The target is a thioesterase from Hydrocarboniphaga effusa.

Target sequence: MLSLVAEARSRYFASLGYDEDAVEGLATTITDVLWLYKAEAFHGDVLSVEMVADDYNKYGFDLLYRMTRKSDGREIGRGKHGIVFIDLQQRKVARVPPQFRVKADALGN

Starting minibinder sequence: RVYTNDPTATEGIRALEEYLPGAREIRVVITDLPGGRVRIQIFVYLTDTESVYYVTEAPRRDMQAALQFAARRISDALKNPGPKNN

The two are predicted to dock like this:
């Protein structure tokens, strides 16, 4: 599960043209993780992970997840990562970059 | 039926009970980290197949506020799960 969600998160940023450590000159970090299990997934199941950015604030957003089993479309779970932007040179939180928001909104929130 | 390994989490436990009345069991695990910080892990068991896992880190001084925030965040997630374009 860790590797699936981490892989999907990296793919989300990549689909916007970013490395999660280099978004418009800023890094990102996860402030909390929430995962809601809805049904059991068995070893060997093929799972699909859907993601969308939502619930923006001044310094970040939630990356929302939905995980379904491909064979029957059954929802396995949902989750969120609280994400904030960090200016590594100044070592402080930074505002959500406007260009990130434009690209994320265009992707289909 | 909230269980914890850290008895000083009392106010946060009350918030979890208040925000999550439908939970069958809640477990709160506090792990001390370097620099006066803690890792807070919360396991909420709702049914035989439905459960919530939540994790965050905070200074120990802020542990009660972090637990209170977590209670609300878990409650909100149960009402508004995941992506809305289904």
């Amino acid at each position: 599960m860790l590797s699936l969600v981490a892989e999907a998160r990296s793919r989300y940023f990549a689909s916007l043209g970013y490395d999660e450590d280099a978004v418009e000159g800023l890094a990102t970090t996860i402030t909390d993780v929430l995962w809601l299990y809805k049904a059991e997934a068995f070893h060997g199941d093929v799972l699909s992970v859907e993601m969308v950015a939502d619930d923006y604030n001044k310094y970040g957003f939630d990356l929302l997840y939905r995980m379904t089993r491909k064979s029957d479309g059954r929802e396995i779970g949902r989750g969120k990562h609280g994400i904030v932007f960090i200016d590594l040179q100044q070592r402080k939180v930074a505002r959500v970059p406007p260009q990130f928001r434009v690209k994320a909104d265009a992707l289909g929130n | 039926r909230v269980y914890t390994n850290d008895p000083t989490a009392t106010e946060g436990i009350r918030a979890l009970e208040e925000y999550l009345p439908g939970a069958r069991e809640i477990r709160v695990v506090i792990t001390d980290l370097p620099g006066g910080r803690v890792r807070i892990q919360i396991f909420v068991y709702l049914t035989d197949t439905e459960s919530v896992y939540y994790v965050t880190e905070a200074p120990r001084r802020d542990m009660q506020a972090a637990l209170q925030f977590a209670a609300r965040r878990i409650s909100d997630a149960l009402k508004n799960p995941g992506p809305k374009n289904n």

Every structure and binding outcome here is a computed prediction, not a measurement.

Round 1 makes V52Y+R73V+N86E in the starting binder, which is the reference until a design outperforms it. Binder V52 rests against target L34, R73 forms salt bridges with target D32 and D62, and N86 has no lasting contact. The binder bearing these replacements is predicted to stick far worse than the reference. The model cannot place it reliably. Losing the arginine's charge pairing is a plausible cause, as is crowding by the tyrosine.

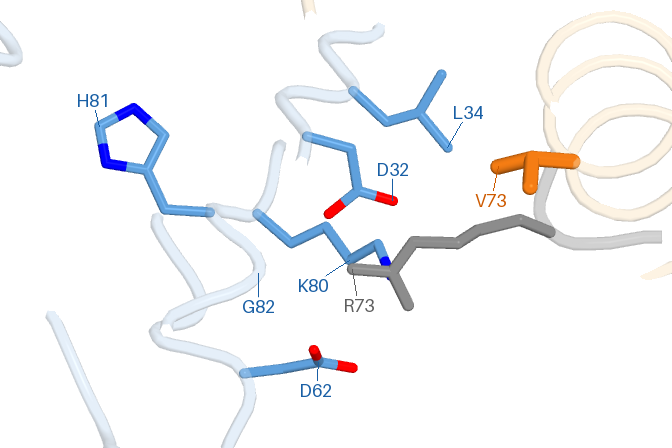
R73V near target D32, D62 and K80, with the old side chain gray, the new one orange and target residues blue. Dashes in these pictures mark polar contacts in a single prediction; only those that persist from model to model count as bonds in the text.

Round 2 tries S51G+L78Q+G82V. Binder S51 shares a backbone hydrogen bond with target Y37, L78 leans on target L36, and G82 grazes target L64, Y65 and R78. Predicted binding shows essentially no change, so the reference stays. Glycine keeps the backbone bond, which needs no side chain. Q78 only brushes target L36, V82 meets target R78, and binder E50 loses its salt bridge to target K38 at no evident net cost.

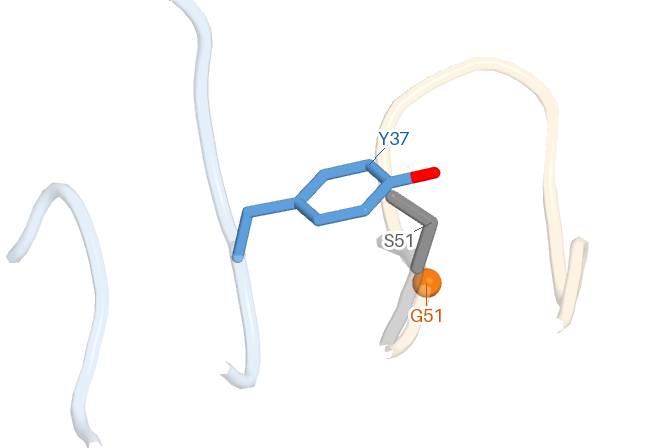
S51G beside target Y37.

Round 3 tests E50L+R73K+I74M. Binder E50 pairs with target K38, R73 bridges target D32 and D62, and I74 touches target L34. With these replacements, recognition of the target is expected to deteriorate, and they are dropped. L50 turns to target L36, M74 scarcely reaches target L34, and K73 pairs with D62 but not D32. Lysine's compact charged tip may be unable to span both aspartates as arginine does, though the thinner hydrophobic contact could also matter.

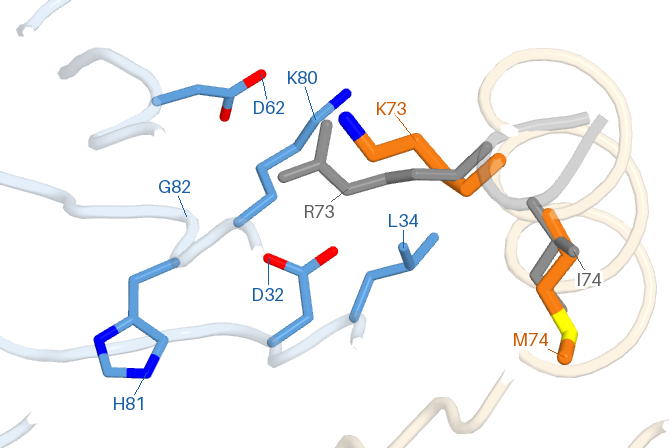
R73K and I74M near target D32, L34 and D62.

Round 4 introduces V52I+A77I. Both binder residues, one on a strand and one on a helix, contact target L34. The new binder is predicted to stick about as well as the reference and is not kept. I52 shifts to target L36, while I77 reaches target L34, R78 and G79. Binder I74 loses touch with L34, so the added bulk seems to redistribute contact more than strengthen it.

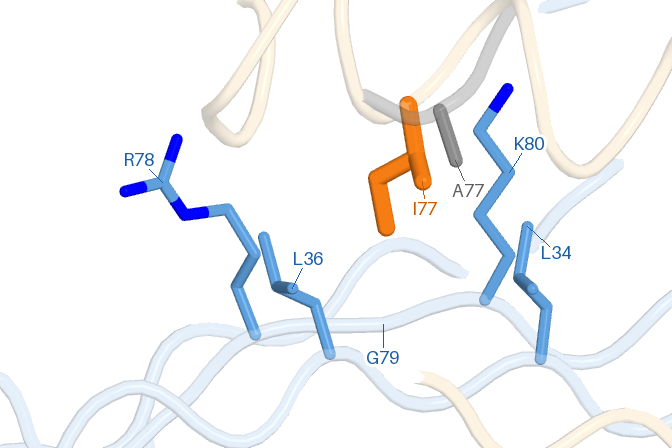
A77I with target L34, L36, R78, G79 and K80.

Round 5 makes A77V+P83F. Binder A77 touches target L34, and P83 lies in a loop over target V52, L64, Y65 and R66. Computed binding stays about level, and the reference is unchanged. V77 adds target K80, while F83 covers the proline's patch and extends to target E50. Both sites evidently have room for larger hydrophobic groups, although these bring no net gain.

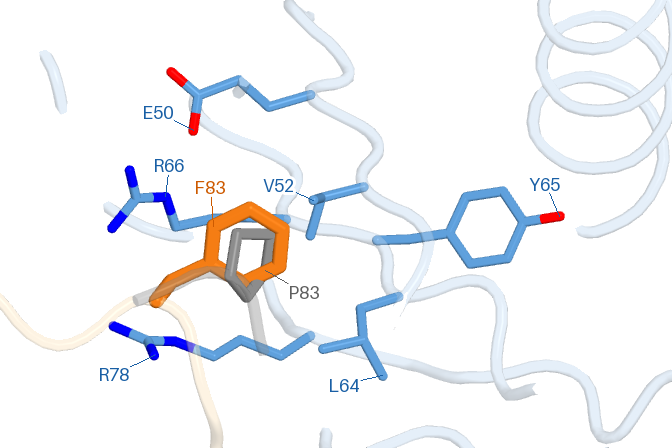
P83F over target V52, L64, Y65 and R66.

Round 6 tries E57D+L78M+N85D. Binder E57 skims target T31, L78 contacts target L36, and N85 has no regular partner. Recognition is expected to continue much as before, so none is retained. D57 remains marginal, M78 lets go of the target, and D85 forms a salt bridge with target R66. A charge pair so near the chain's end may be worth little, or may offset the lost leucine contact.

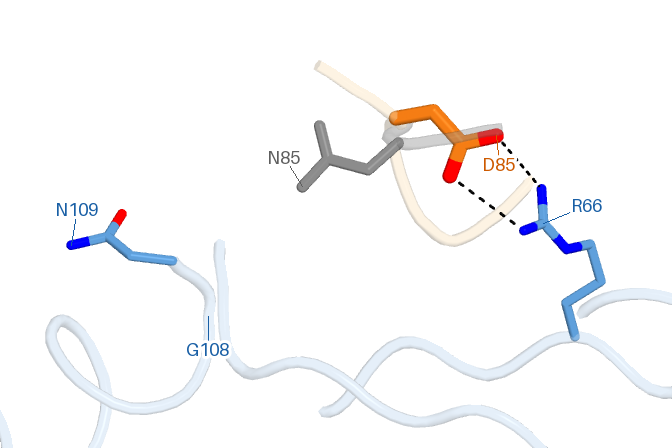
N85D near target R66, G108 and N109.

Round 7 tests Y53W+Y54K+N85I. Binder Y53 makes a backbone hydrogen bond with target W35, Y54 hydrogen-bonds to target D32 and lies against L34, and N85 is unengaged. This binder is predicted to stick worse than the reference and is discarded. W53 adds contact with target L2, V33 and W35, K54 pairs with target D32, and I85 reaches target E50, Y65 and R66. However, binder T56 loses its hold on target T31 and D32, and binder V52 leaves target L34. The new contacts may come at the expense of a well-seated strand.

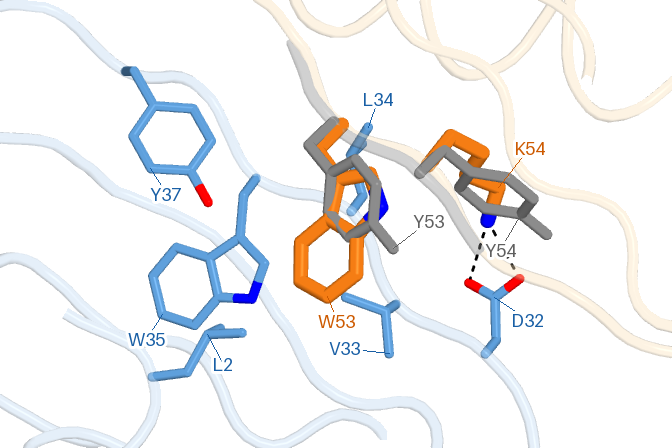
Y53W and Y54K along target D32, V33, L34 and W35.

Round 8 introduces T49D+Y53I+Y54V. Binder T49 is at the fringe of target Y37, K38 and A39, while the tyrosines lie along target D32 to W35. The predicted change in binding is a large decrease, and the reference stands. No dependable bound structure emerges. Isoleucine and valine generally suit strands, so the trouble may lie in losing the rings and the Y54 hydroxyl, though D49 cannot be excluded.

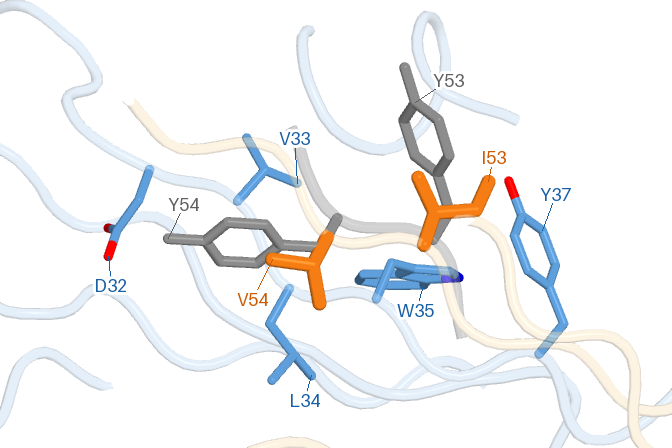
Y53I and Y54V with target D32, L34 and W35.

Round 9 makes Y53Q+R73Y+L78Y. Binder Y53 bonds to the backbone of target W35, R73 pairs with target D32 and D62, and L78 meets target L36. Recognition is expected to deteriorate sharply, and the set is rejected. The binder's placement is too uncertain to read contacts. Tyrosine cannot replace the arginine's positive charge, but either other replacement could share the blame.

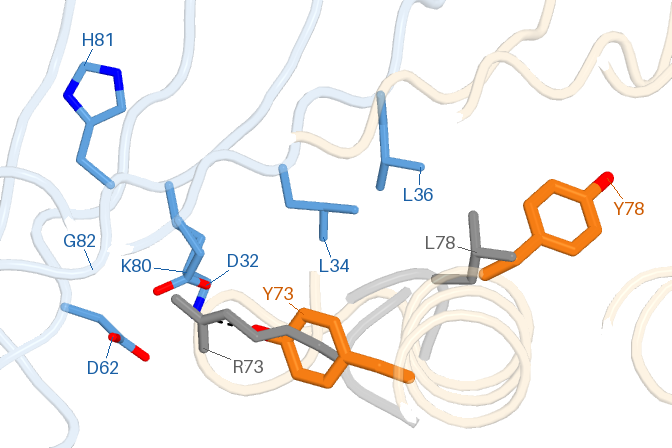
R73Y and L78Y near target D32, L36 and D62.

Round 10 tries Y53V+Y54W. Binder Y53 pairs with target W35 through its backbone, and Y54 contacts target D32 and L34. The binder bearing this pair is predicted to stick far worse than the reference and is set aside. Again the model finds no trustworthy arrangement. With nothing else altered, at least one tyrosine appears important, and a larger ring at 54 is not enough to preserve the complex.

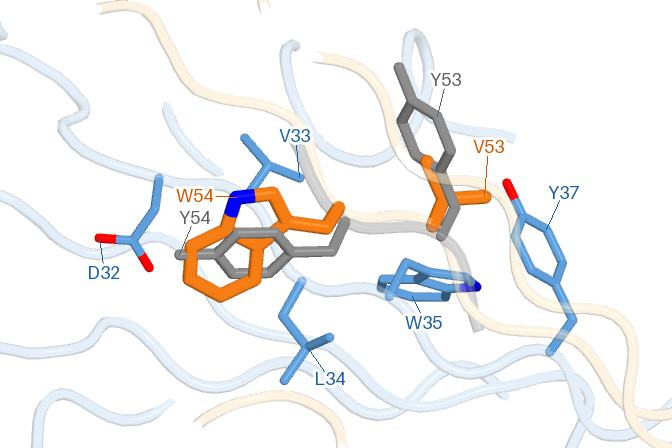
Y53V and Y54W with target D32, V33, L34 and W35.

Round 11 tests A77Y+P83L. Binder A77 contacts only target L34, and P83 covers target V52, L64, Y65 and R66. Predicted binding increases, and this design becomes the reference. Y77 spreads across target L34, L36, G79 and K80, hydrogen-bonding to target R78 and the backbone of G79. L83 keeps the proline's partners, binder G82 takes over from P81 in hydrogen-bonding to target R78, and the salt bridge from binder E50 to target K38 lapses. Tyrosine offers a broad ring and a polar tip, which isoleucine and valine lacked. That is a likely explanation, but the two replacements are not separated.

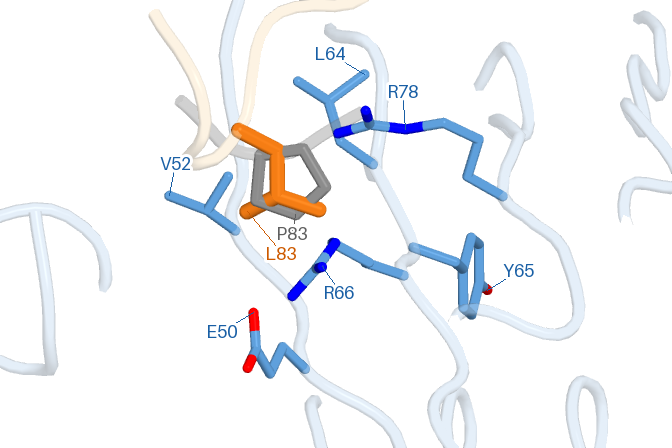
P83L over target V52, L64, Y65 and R66.

Round 12 introduces P21A+V55T. Binder P21 has no stable target contact, while V55 touches target V33 and shares a backbone hydrogen bond with it. Recognition is expected to continue about unaltered, so the reference holds. T55 preserves both interactions, probably because threonine has valine's branched shape. A21 stays unengaged, and binder Y77 trades its hydrogen bond to target R78 for simple contact.

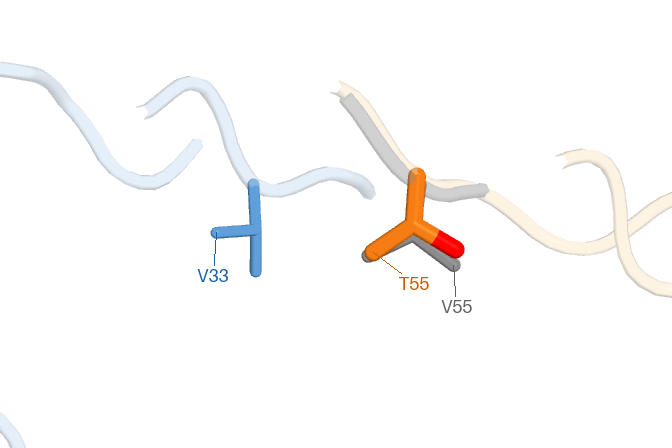
V55T beside target V33.

Round 13 makes R1G+V29P+V55T. Binder R1 and V29 have no persistent target partners, and V55 lies against target V33. This binder is predicted to stick better than the reference and replaces it, carrying all three replacements forward. G1 and P29 stay out of contact, and T55 and Y77 behave as in round 12. The contacts do not explain the gain, which might arise indirectly through the binder's own fold.

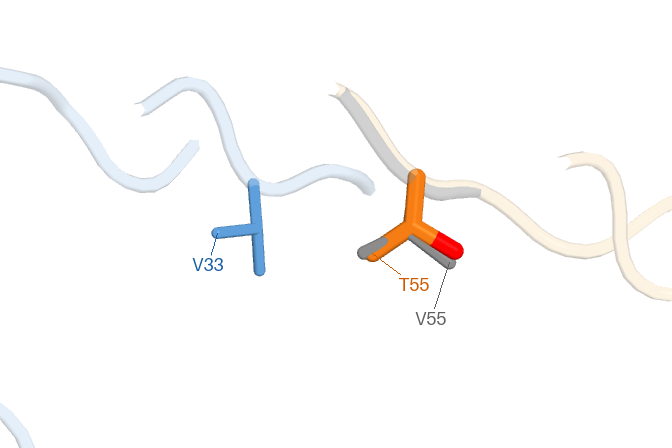
V55T with target V33.

Round 14 tries L46N+L78Y. Both binder leucines are near target L36, L46 glancingly and L78 in firm contact. Computed binding shows a large decrease, and the pair is dropped. Neither new residue holds the target, binder Y77 loses some contact with target G79, and P81 leaves target R78. Because glutamine and methionine were tolerated at binder position 78, losing leucine there seems an insufficient reason. The rigid ring may fit poorly, or N46 may disturb its loop.

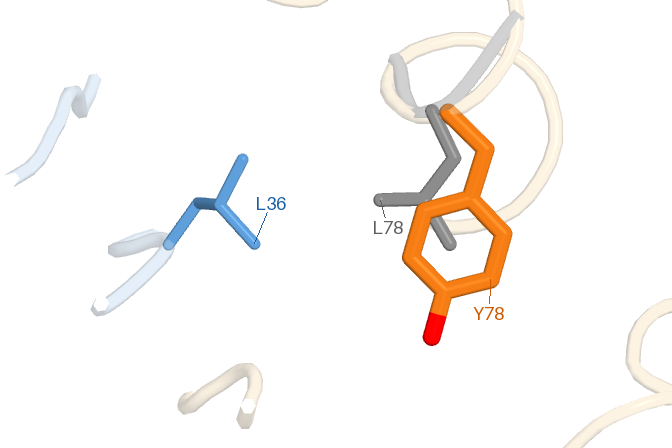
L78Y near target L36.

Round 15 tests E50Q+T56S. Binder E50 rests on target K38, while T56 touches target D32 and hydrogen-bonds to the backbone of T31. Recognition is expected to remain about the same, and the reference is kept. Q50 only skims target Y37 and K38, and S56 retains the D32 contact without the hydrogen bond. These ends of the binder's interface strand appear forgiving of mild changes.

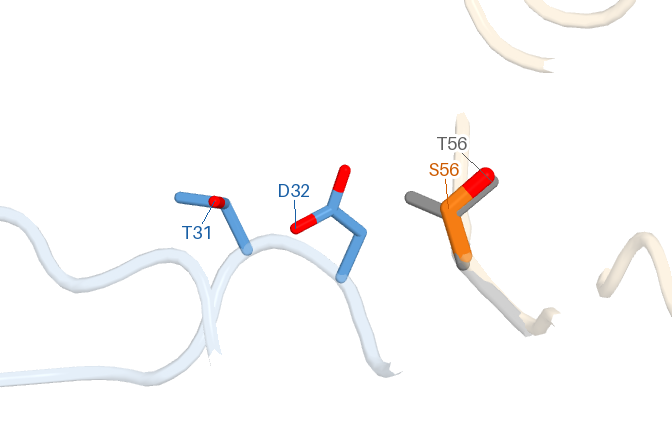
T56S beside target T31 and D32.

Round 16 introduces S51T+Y77M+L83M. Binder S51 bonds to the backbone of target Y37, Y77 spans target L34, L36 and R78 to K80, and L83 covers the patch around target L64. The resulting binder is predicted to stick worse than the reference and is discarded. T51 keeps the backbone bond, and M83 extends to target E50 and M51. M77 loses target L36 and the hydrogen bond to G79. This fits a role for the tyrosine's ring and hydroxyl without isolating it.

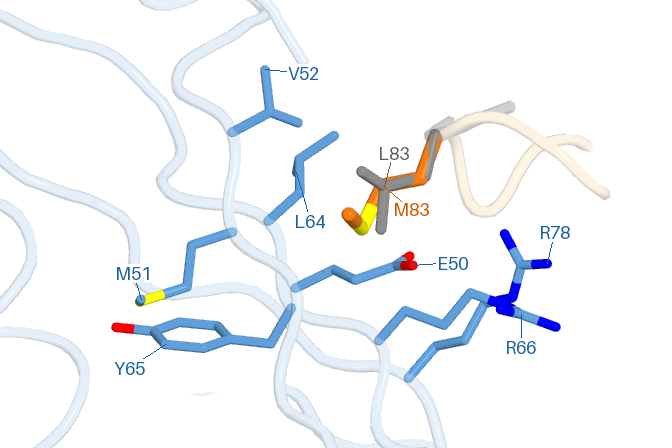
L83M with target E50, M51, V52, L64, Y65 and R66.

Round 17 makes V52I+L83D+K84R. Binder V52 touches target L34, L83 sits on target V52, L64, Y65 and R66, and K84 grazes target R78. Predicted binding decreases, leaving the reference in place. I52 contacts target L34 and L36, but D83 abandons its patch, R84 finds no partner, and binder Y77 separates from target G79. Since V52I was tolerated in round 4, placing a charge on a largely hydrophobic surface is the likelier fault.

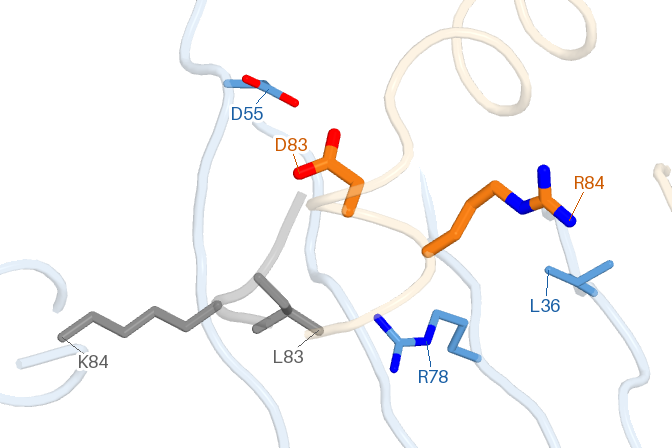
L83D and K84R near target L36, D55 and R78, with the old binder laid onto the new pose.

Round 18 tries R73D+G82Y+K84E. Binder R73 bridges target D32 and D62 beside K80, G82 hydrogen-bonds through its backbone to target R78, and K84 brushes that same arginine. Recognition is expected to deteriorate greatly, and the set is rejected. D73 pairs with target K80 but sits near the like charge of D32, to which binder Y54 no longer hydrogen-bonds. Y82 loses the backbone bond, and E84 is unengaged. Charge reversal at 73 probably disrupts the network around target D32, though the loop changes may contribute.

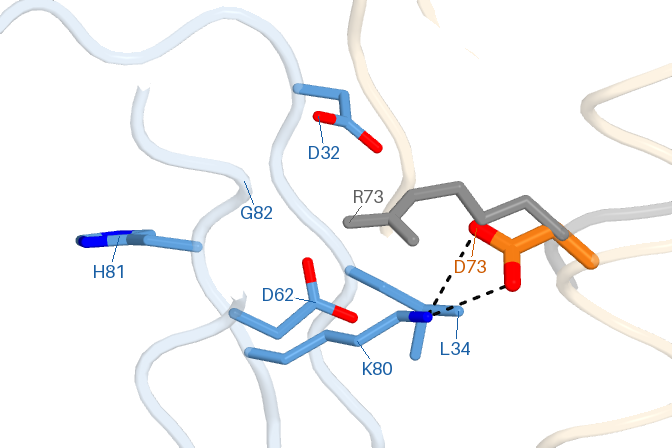
R73D near target D32, D62 and K80.

Round 19 tests S51E+Y54F. Binder S51 makes a backbone hydrogen bond with target Y37, and Y54 lies against target D32 and L34 while hydrogen-bonding to D32. This binder is predicted to stick far worse than the reference and is not kept. E51 keeps the backbone bond and adds contact with target Y37. F54 retains the ring contacts but lacks the hydrogen bond, and binder R73 fits less closely against target D32 and K80. The missing hydroxyl is the leading suspect, although E51 is not tested alone.

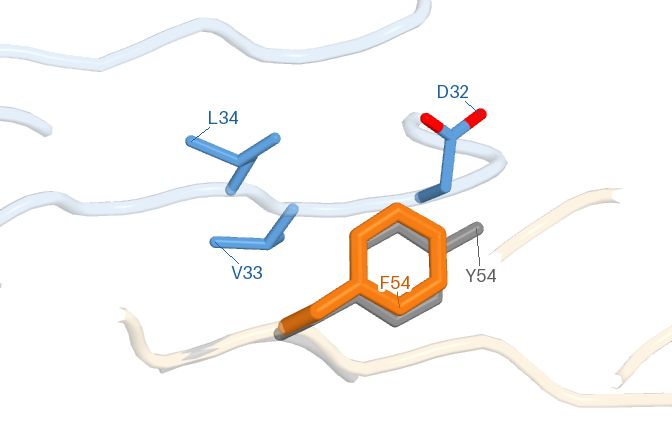
Y54F with target D32, V33 and L34.

The best design is that of round 13, carrying R1G+V29P+V55T+A77Y+P83L. It is predicted to bind far better than the starting binder, with a confidently modelled interface.

Final sequence: GVYTNDPTATEGIRALEEYLPGAREIRVPITDLPGGRVRIQIFVYLTDTESVYYTTEAPRRDMQAALQFAARRISDYLKNPGLKNN

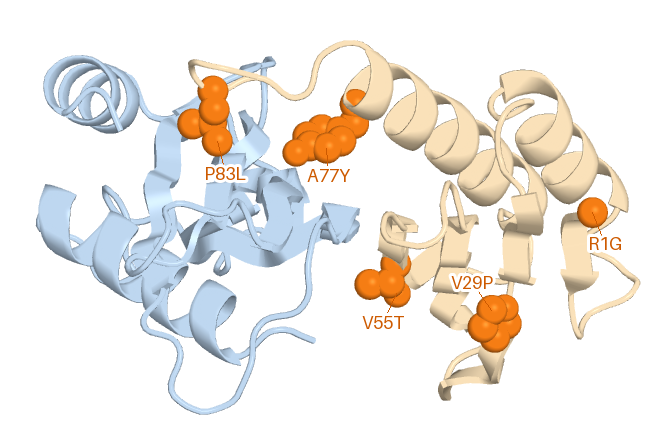
The whole final complex, with the target pale blue, the binder pale orange and side chains that differ from the start as orange spheres.

For this target, the predictions favor a binder strand that pairs through the backbones of positions 51, 53 and 55 with target Y37, W35 and V33. They favor keeping tyrosine at binder 53 and 54, with either valine or threonine at 55. Target D32 is best served by the Y54 hydroxyl together with an arginine at binder 73 that also reaches target D62. Tyrosine at binder 77 suits target L34, L36 and the G79 backbone, with binder V52 and L78 adding hydrophobic contact. Binder 83 prefers a nonpolar side chain, leucine in the best design, over target V52, L64, Y65 and R66.

The predictions argue against replacing binder Y53, Y54 or R73, and against tyrosine at 78 or aspartate at 83, although each of these was tested only in combination. Peripheral salt bridges to target K38 or R66 bring no evident predicted benefit, and extra contacts do not appear to compensate for disturbing the network around target D32.